Target, a carrier domain-containing protein: MKPLNEAEARSLVEEAIAQVVPDADFTLVGPDDKFRDVLELDSLDFLSLVELLSERAGIRIDEEDYPDLTTLSATTRFLVERTGGGRGA

Starting design, a 94-residue minibinder: PRRLSLEERLELEQEHRKEFKELYDEFREELRRRLRERGVSEEFIDEDMDIPLARLANDYIGVLIEEPDGPEIFREALEELVDEIAEEYRRRQQ

Co-folded model of the target and the binder:
């Protein structure tokens, strides 16, 4: 696991979403919009996204964390905290 | 069933996306119906059931797409999921 800054975490999130939904148009998604609603991700898509984020960031993501993964900004912040906070211990 | 990597699952899902999503939606309605028969409230069904079902469907995508009796095999697992959810619901009512 390596610490991610905001820009790195944001890129990781967008790249993961683009892999799950290749047709995603991020010009439609503001940082505080609920991206699942805007991009029409169902629960199958969301789980794939969570698995990709977990694998690529090298962190554990549990169902308790899912409420933190609703917007691009919140998901980015979550990754920054989990990669920096967990490693900094 | 053979365990697929995340990349293998994503490839299989994309290749059969329409079929898989249609099966998932059908099983989602079946799960909701069975939970209602068990007395599980609509509020609980709406809050908790989508993620467990999606996880189960992902685990069984190879069986669902590639095996002739895949839907029947999946339905057995679905019945177990119904039992688990109904048990959790009853536990929270206490």
């Amino acid at each position: 696991m390596k610490p991610l800054n905001e820009a790195e975490a944001r890129s990781l999130v967008e790249e993961a979403i683009a892999q799950v939904v290749p047709d995603a148009d991020f010009t439609l998604v503001g940082p505080d919009d609920k991206f699942r609603d805007v991009l029409e991700l169902d629960s199958l898509d969301f789980l794939s996204l969570v698995e990709l984020l977990s694998e690529r960031a090298g962190i554990r993501i549990d169902e308790e964390d899912y409420p933190d993964l609703t917007t691009l900004s919140a998901t980015t912040r979550f990754l920054v905290e989990r990669t920096g906070g967990g490693r900094g211990a | 069933p053979r365990r697929l990597s995340l990349e293998e699952r994503l490839e299989l899902e994309q290749e059969h996306r329409k079929e898989f999503k249609e099966l998932y939606d059908e099983f989602r309605e079946e799960l909701r119906r069975r939970l209602r028969e068990r007395g599980v409230s609509e509020e609980f069904i709406d809050e908790d059931m989508d993620i467990p079902l999606a996880r189960l469907a992902n685990d069984y995508i190879g069986v669902l797409i590639e095996e002739p009796d895949g839907p029947e095999i999946f339905r057995e697992a679905l019945e177990e999921l119904v039992d688990e959810i109904a048990e959790e619901y009853r536990r929270r009512q206490q």

The site was largely helical. Target L44, L47, L52 and Y66 offered nonpolar surface among the acidic target residues D42, D45, E51 and E63. The binder's helix 1 ran from target E51 and L52, past target Q19 and V20, to target D42, L44 and D45. Its helix 2 met target S43, L44, L47, E63 and Y66.

All structures and binding outcomes here were predicted, not measured. Target residues are labelled as such, and all others belong to the binder. Each round began from the baseline, the best design up to that point.

## Round 1: Q14L+K21Y+D50K+R55K

Q14 hydrogen-bonded to the backbone of target V20, K21 formed salt bridges with target D42 and D45, and D50 grazed target S43. R55 lay against target L47, paired with target E63 and hydrogen-bonded to target Y66. What these substitutions did to predicted binding was weaken it greatly.

The variant could not be placed reliably on the target. Losing a positive charge beside two aspartates was one plausible cause.

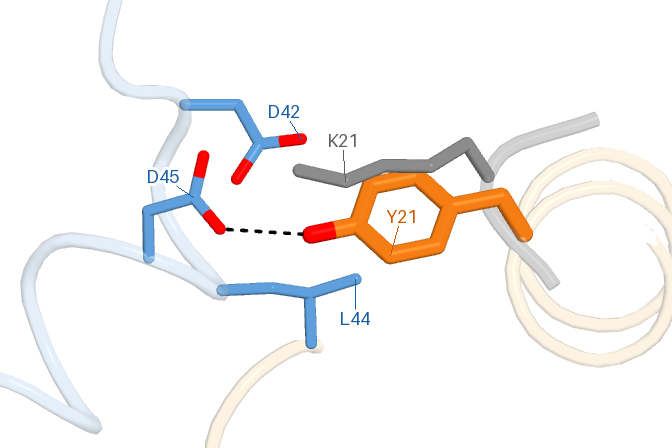
K21Y beside target D42, L44 and D45, with the old side chain in gray, the new one in orange and the target's residues in blue. Each close-up shows one of several predicted models, with close polar atoms joined by dashes; only those that persist from model to model count as bonds in the text.

## Round 2: R9N+L10N

R9 formed a salt bridge with target E51, and L10 rested on target Q19 and L52. Upon R9N+L10N, the complex was predicted to form less readily.

No dependable pose emerged. Asparagine is short, neutral and polar, so it probably replaced neither the charge pair nor the nonpolar packing.

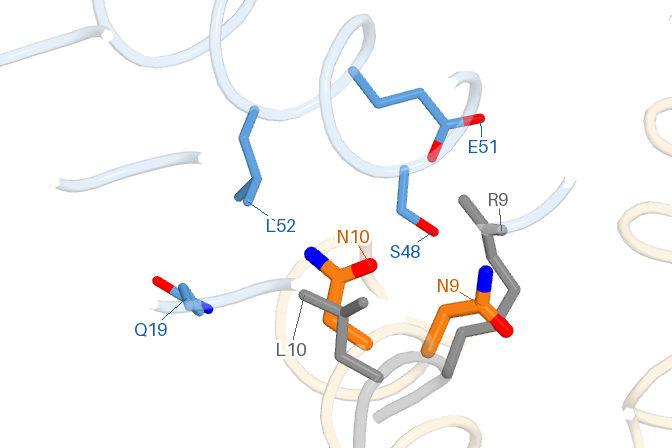
L10N and R9N with target Q19, S48, E51 and L52.

## Round 3: R9N+L10I+I51L+R55Y

Besides R9 and L10, this round altered I51, which leaned on target Y66, and R55, the partner of target L47, E63 and Y66. Relative to the baseline, the variant sharply reduced modelled binding.

Its placement was too uncertain to show contacts. Removing both arginines that paired with target glutamates likely cost more than the two conservative swaps. The starting design remained the baseline.

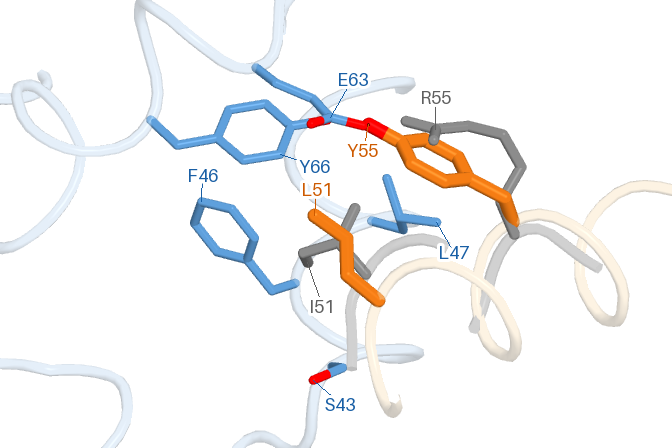
R55Y and I51L with target S43, F46, L47, E63 and Y66.

## Round 4: E7A+N58L

E7 had no stable contact with the target, while N58, on helix 2, only brushed target L44, L47 and S48. What E7A+N58L did to computed binding was strengthen it, and both substitutions were kept.

L58 packed against target L44 and L47, E13 gained a hydrogen bond to target S48, and A7 stayed out of contact. Putting a leucine against two leucines was the likelier source of the gain, though it was not tested alone.

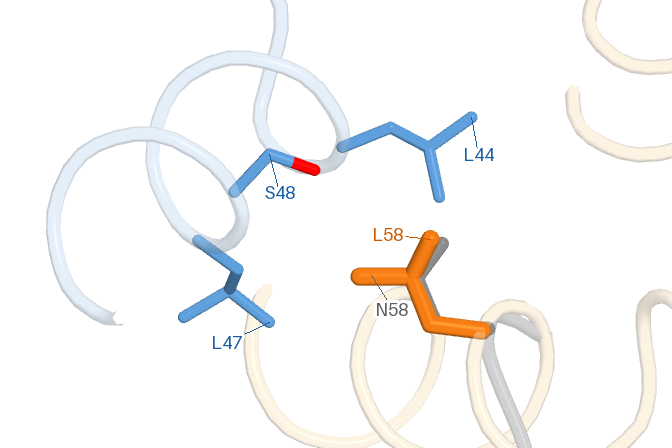
N58L with target L44, L47 and S48.

## Round 5: Y24F+D48H+D59K

Y24, on helix 1, sat against target L44, whereas D48 and D59, on helix 2, had no regular partner on the target. Upon these substitutions, the complex was expected to form more readily, and the variant became the baseline.

F24 still covered target L44, and H48 and K59 made no lasting contact. Phenylalanine may have suited the leucine better, or shedding two negative charges may have eased the approach to an acidic surface.

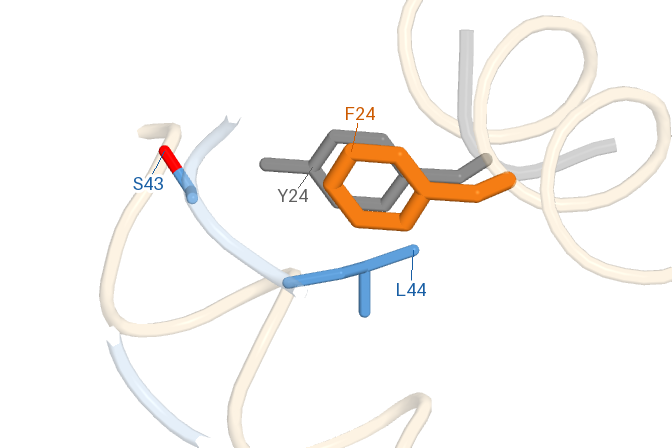
Y24F with target S43 and L44.

## Round 6: E13N+K21R+R55M+L58F

E13 hydrogen-bonded to target S48, K21 paired with target D42 and D45, R55 held target E63 and Y66, and L58 covered target L44 and L47. Compared with the baseline, this variant greatly reduced predicted binding.

R21 kept both salt bridges and packed against target D42 and L44, but N13 lost the hydrogen bond and M55 touched only target L47. F58 lay on target S48 and E51, and I51 lost its packing on target L47. Broken polar links and poorer cover of the leucines probably both mattered.

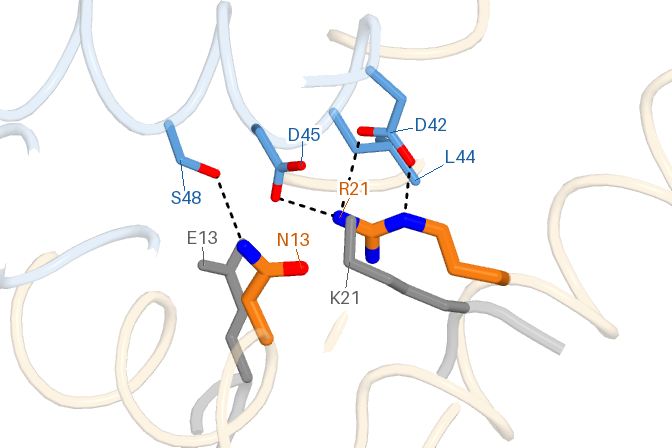
K21R and E13N with target D42, L44, D45 and S48.

## Round 7: S5P+E13Q+F44Y+P71K

Of these residues only E13 engaged the target, through its hydrogen bond to target S48. S5 lay in a loop, F44 in helix 2 and P71 in helix 3. The effect on modelled binding was to strengthen it, and all four substitutions were carried forward.

Q13 kept the bond, and the others remained off the interface. Glutamine has glutamate's reach without its charge, so it may have relieved repulsion from target D45, which lay close to E13 in the starting design. The other three could also have contributed.

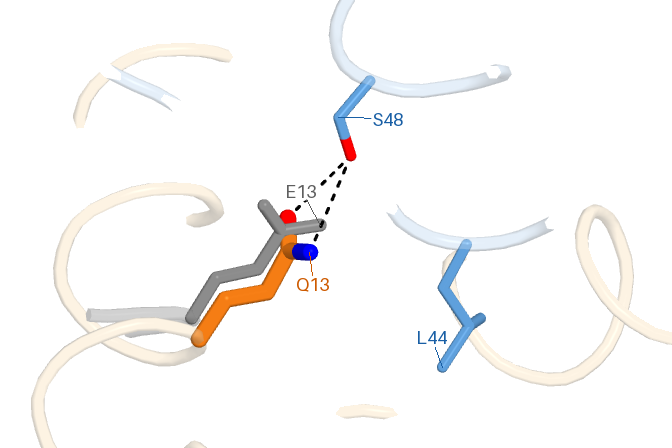
E13Q with target L44 and S48.

## Round 8: L10Y+R17Q+F20W+F24D

L10 touched target L52, R17 bound target D45 and the backbone of target V20, and F20 and F24 both met target L44. Upon these substitutions, the complex was predicted to form far less readily.

There was no trustworthy pose. Possible causes included crowding by the larger rings, the loss of R17's charge and an aspartate placed against a leucine.

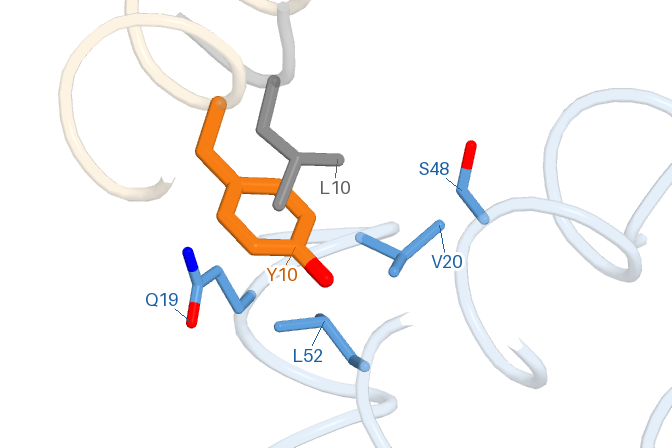
L10Y with target Q19, V20, S48 and L52, the variant laid onto the earlier design's pose.

## Round 9: R9D+F20Y+A57Q

R9 paired with target E51, F20 rested on target L44, and A57 just reached that same leucine. What this variant did to computed binding, relative to the baseline, was reduce it severely.

D9 lost contact, Y20 and Q57 both packed against target L44, and I51 came off target L47. Reversing the charge next to target E51 seemed the clearest liability, although added polarity around target L44 may also have hurt.

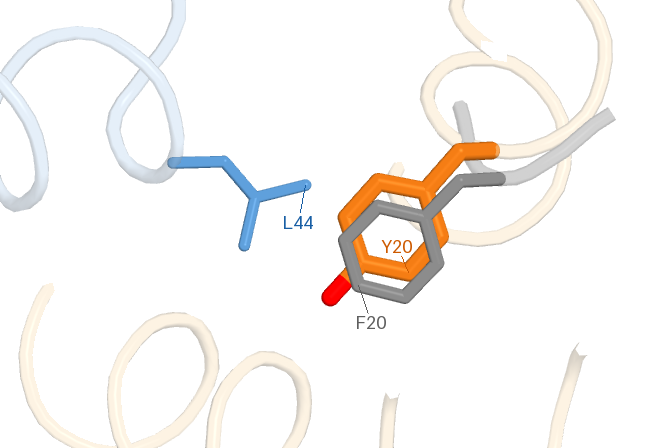
F20Y with target L44.

## Round 10: I85L+R92A

I85 and R92 sat in helix 3 without a stable target contact. What I85L+R92A did to predicted binding was leave it about as it was, and the pair was not kept.

Neither new residue engaged the target, which fitted the outcome. R9 gained a hydrogen bond to target S48 with no evident benefit.

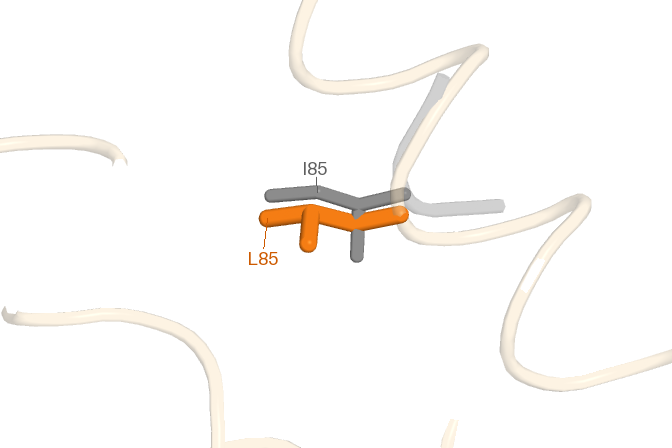
I85L, with no target residue near enough to draw.

## Round 11: R17A+A54G

R17 linked target D45 and the backbone of target V20, while A54 nestled against target S43, L44 and L47. Upon R17A+A54G, the modelled complex formed much less readily.

A17 no longer engaged the target, G54 only skimmed alanine's former partners, and Q14's backbone hydrogen bond moved from target V20 to target Q19. Trimming both side chains probably removed a polar anchor and loosened a snug fit, and glycine may also have destabilized helix 2.

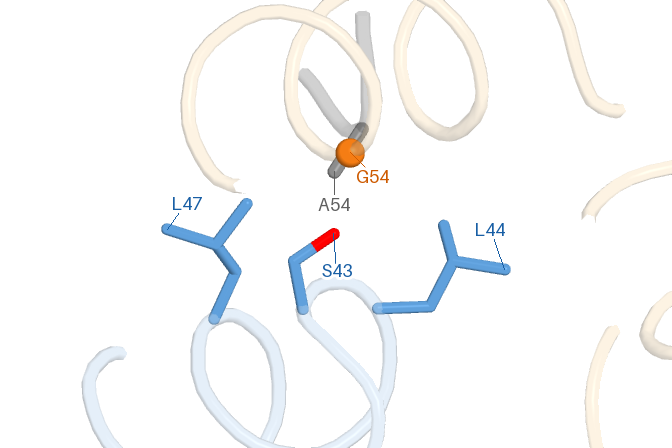
A54G with target S43, L44 and L47.

## Round 12: L23I+D25R

L23 and D25 flanked F24 on helix 1, neither in steady contact with the target. Relative to the baseline, the variant improved predicted binding, and both substitutions were adopted.

I23 and R25 made no steady contact either, so the contacts did not explain the gain. A more positive binder may simply have suited the acidic target.

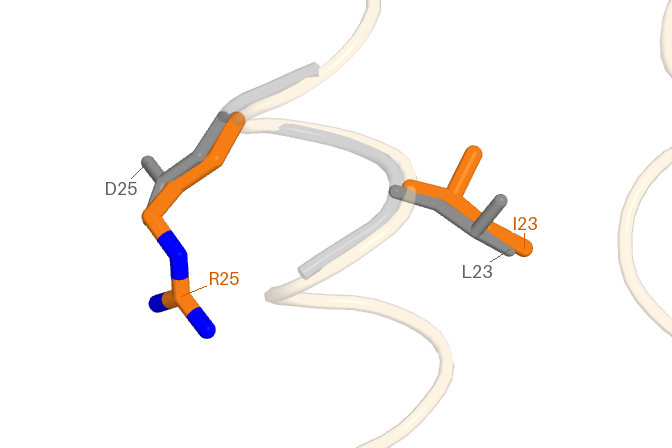
L23I and D25R, with no target residue near enough to draw.

## Round 13: Q14R+Y44F+L58K

Q14 hydrogen-bonded to the backbone of target Q19 and V20, Y44 was off the interface, and L58 lay on target L44 and L47. What these substitutions did to expected binding was weaken it.

R14 rested on target P22, K58 formed a salt bridge with target E51, and F44 stayed out of contact. The new charge pair apparently did not repay the lost backbone bonds and nonpolar packing.

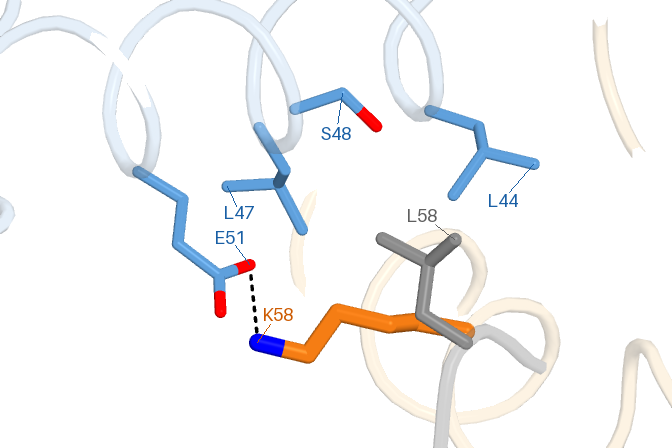
L58K with target L44, L47, S48 and E51.

## Round 14: R9I+R17V

R9 paired with target E51, and R17 with target D45 and the backbone of target V20. Upon R9I+R17V, the complex was computed to form far less readily.

Neither new residue held a contact, and Q14 lost its bond to target V20. Short, branched hydrocarbons presumably lacked both the reach and the charge for these acidic partners.

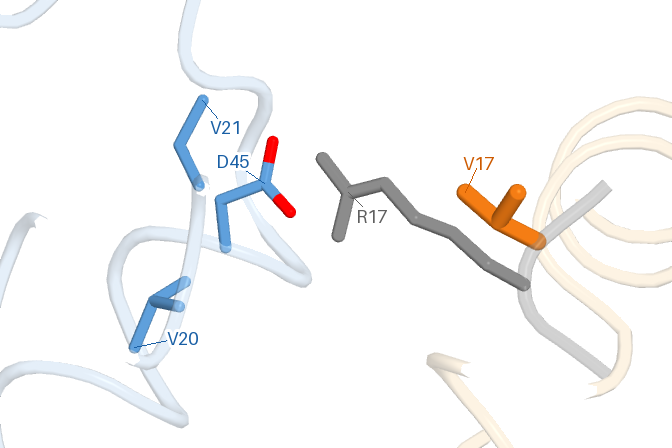
R17V with target V20, V21 and D45.

## Round 15: Q13M+R55K

Q13 hydrogen-bonded to target S48, and R55 formed a salt bridge with target E63. Against the baseline, this variant reduced predicted binding by a wide margin.

M13 only grazed target L44 and S48, and Q14 lost its bond to target V20. K55 kept the salt bridge and touched target L47. The missing hydrogen bonds were the more visible explanation, but lysine may also have been an imperfect stand-in for arginine.

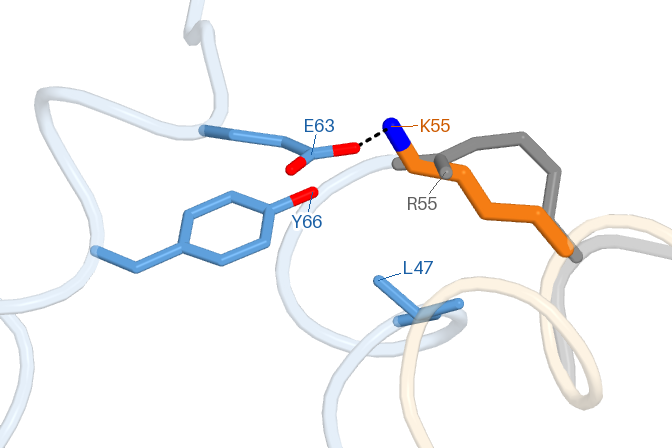
R55K with target L47, E63 and Y66.

## Round 16: L10M+R17M

L10 sat on target L52, and R17 held target D45 and the backbone of target V20. The effect of L10M+R17M on modelled binding was to weaken it.

M10 spread across target Q19, S48 and L52, but M17 scarcely reached target V20 and P22, and Q14 again lost its bond to target V20. Broader packing at position 10 seemingly could not offset the loss of arginine's polar links.

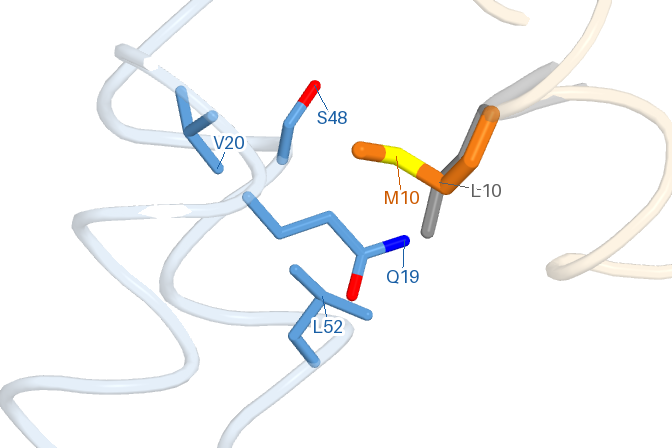
L10M with target Q19, V20, S48 and L52.

## Round 17: L6Y+Q13N+D50L+A54Q

L6 lay against target E51, L52 and E55, and Q13 bonded to target S48. D50 brushed target S43, and A54 fitted against target S43, L44 and L47. Upon these substitutions, the complex was expected to form much less readily.

No reliable pose was found. Larger residues at positions 6 and 54 may have crowded the interface, and asparagine may have been too short at position 13, as in round 6.

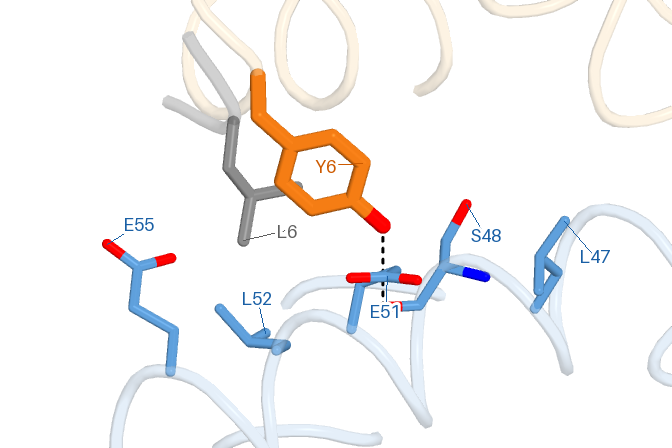
L6Y with target L47, S48, E51, L52 and E55.

## Round 18: R17V+A54Y

R17 engaged target V20 and D45, and A54 met target S43, L44 and L47. What this variant did to predicted binding, relative to the baseline, was reduce it greatly.

V17 made no stable contact, Y54 packed against target L44, L47 and S48, and the binder shifted. R9 and R55 lost their salt bridges, and L58 left target L44. The bulky ring probably displaced a binder that had also lost its R17 anchor.

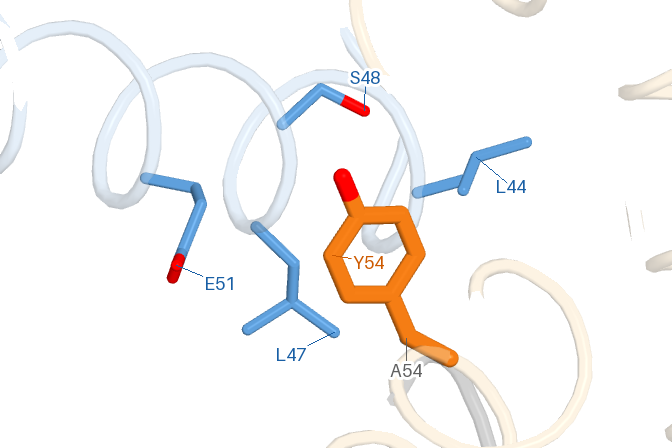
A54Y with target L44, L47, S48 and E51, the old binder laid onto the new pose.

## The resulting design

The best design was the baseline set in round 12, which carried S5P+E7A+E13Q+L23I+Y24F+D25R+F44Y+D48H+N58L+D59K+P71K. It was predicted to bind far better than the starting design, with a confidently modelled interface.

Final sequence: PRRLPLAERLELQQEHRKEFKEIFREFREELRRRLRERGVSEEYIDEHMDIPLARLALKYIGVLIEEPDGKEIFREALEELVDEIAEEYRRRQQ

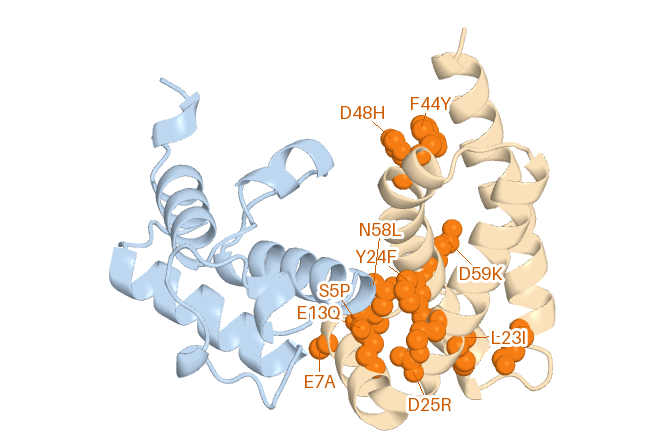
The whole final complex, with the target in pale blue, the binder in pale orange and side chains that differ from the start as orange spheres.

The predictions favored nonpolar cover for target L44 and L47, supplied by F20, F24, I51, A54 and L58, with L6 and L10 resting on target L52. Around this they favored long, positive side chains: R9 for target E51, R17 for target D45, K21 for target D42 and D45, and R55 for target E63. Glutamine suited position 13, bonding to target S48, and position 14, bonding to the backbone of target Q19 and V20. Every improving round also made the binder less negative, often away from the interface.

Because substitutions always came in groups, preferences at single positions remained inferences. The predictions disfavored every variant that replaced R9, R17 or R55, put asparagine or methionine at position 13, or traded L58 for phenylalanine or lysine. The same held for exchanging A54 for glycine, glutamine or tyrosine. Overall, they favored a close nonpolar fit over the target's leucines, edged with neutral hydrogen-bonding groups and positive charges that reached its acids.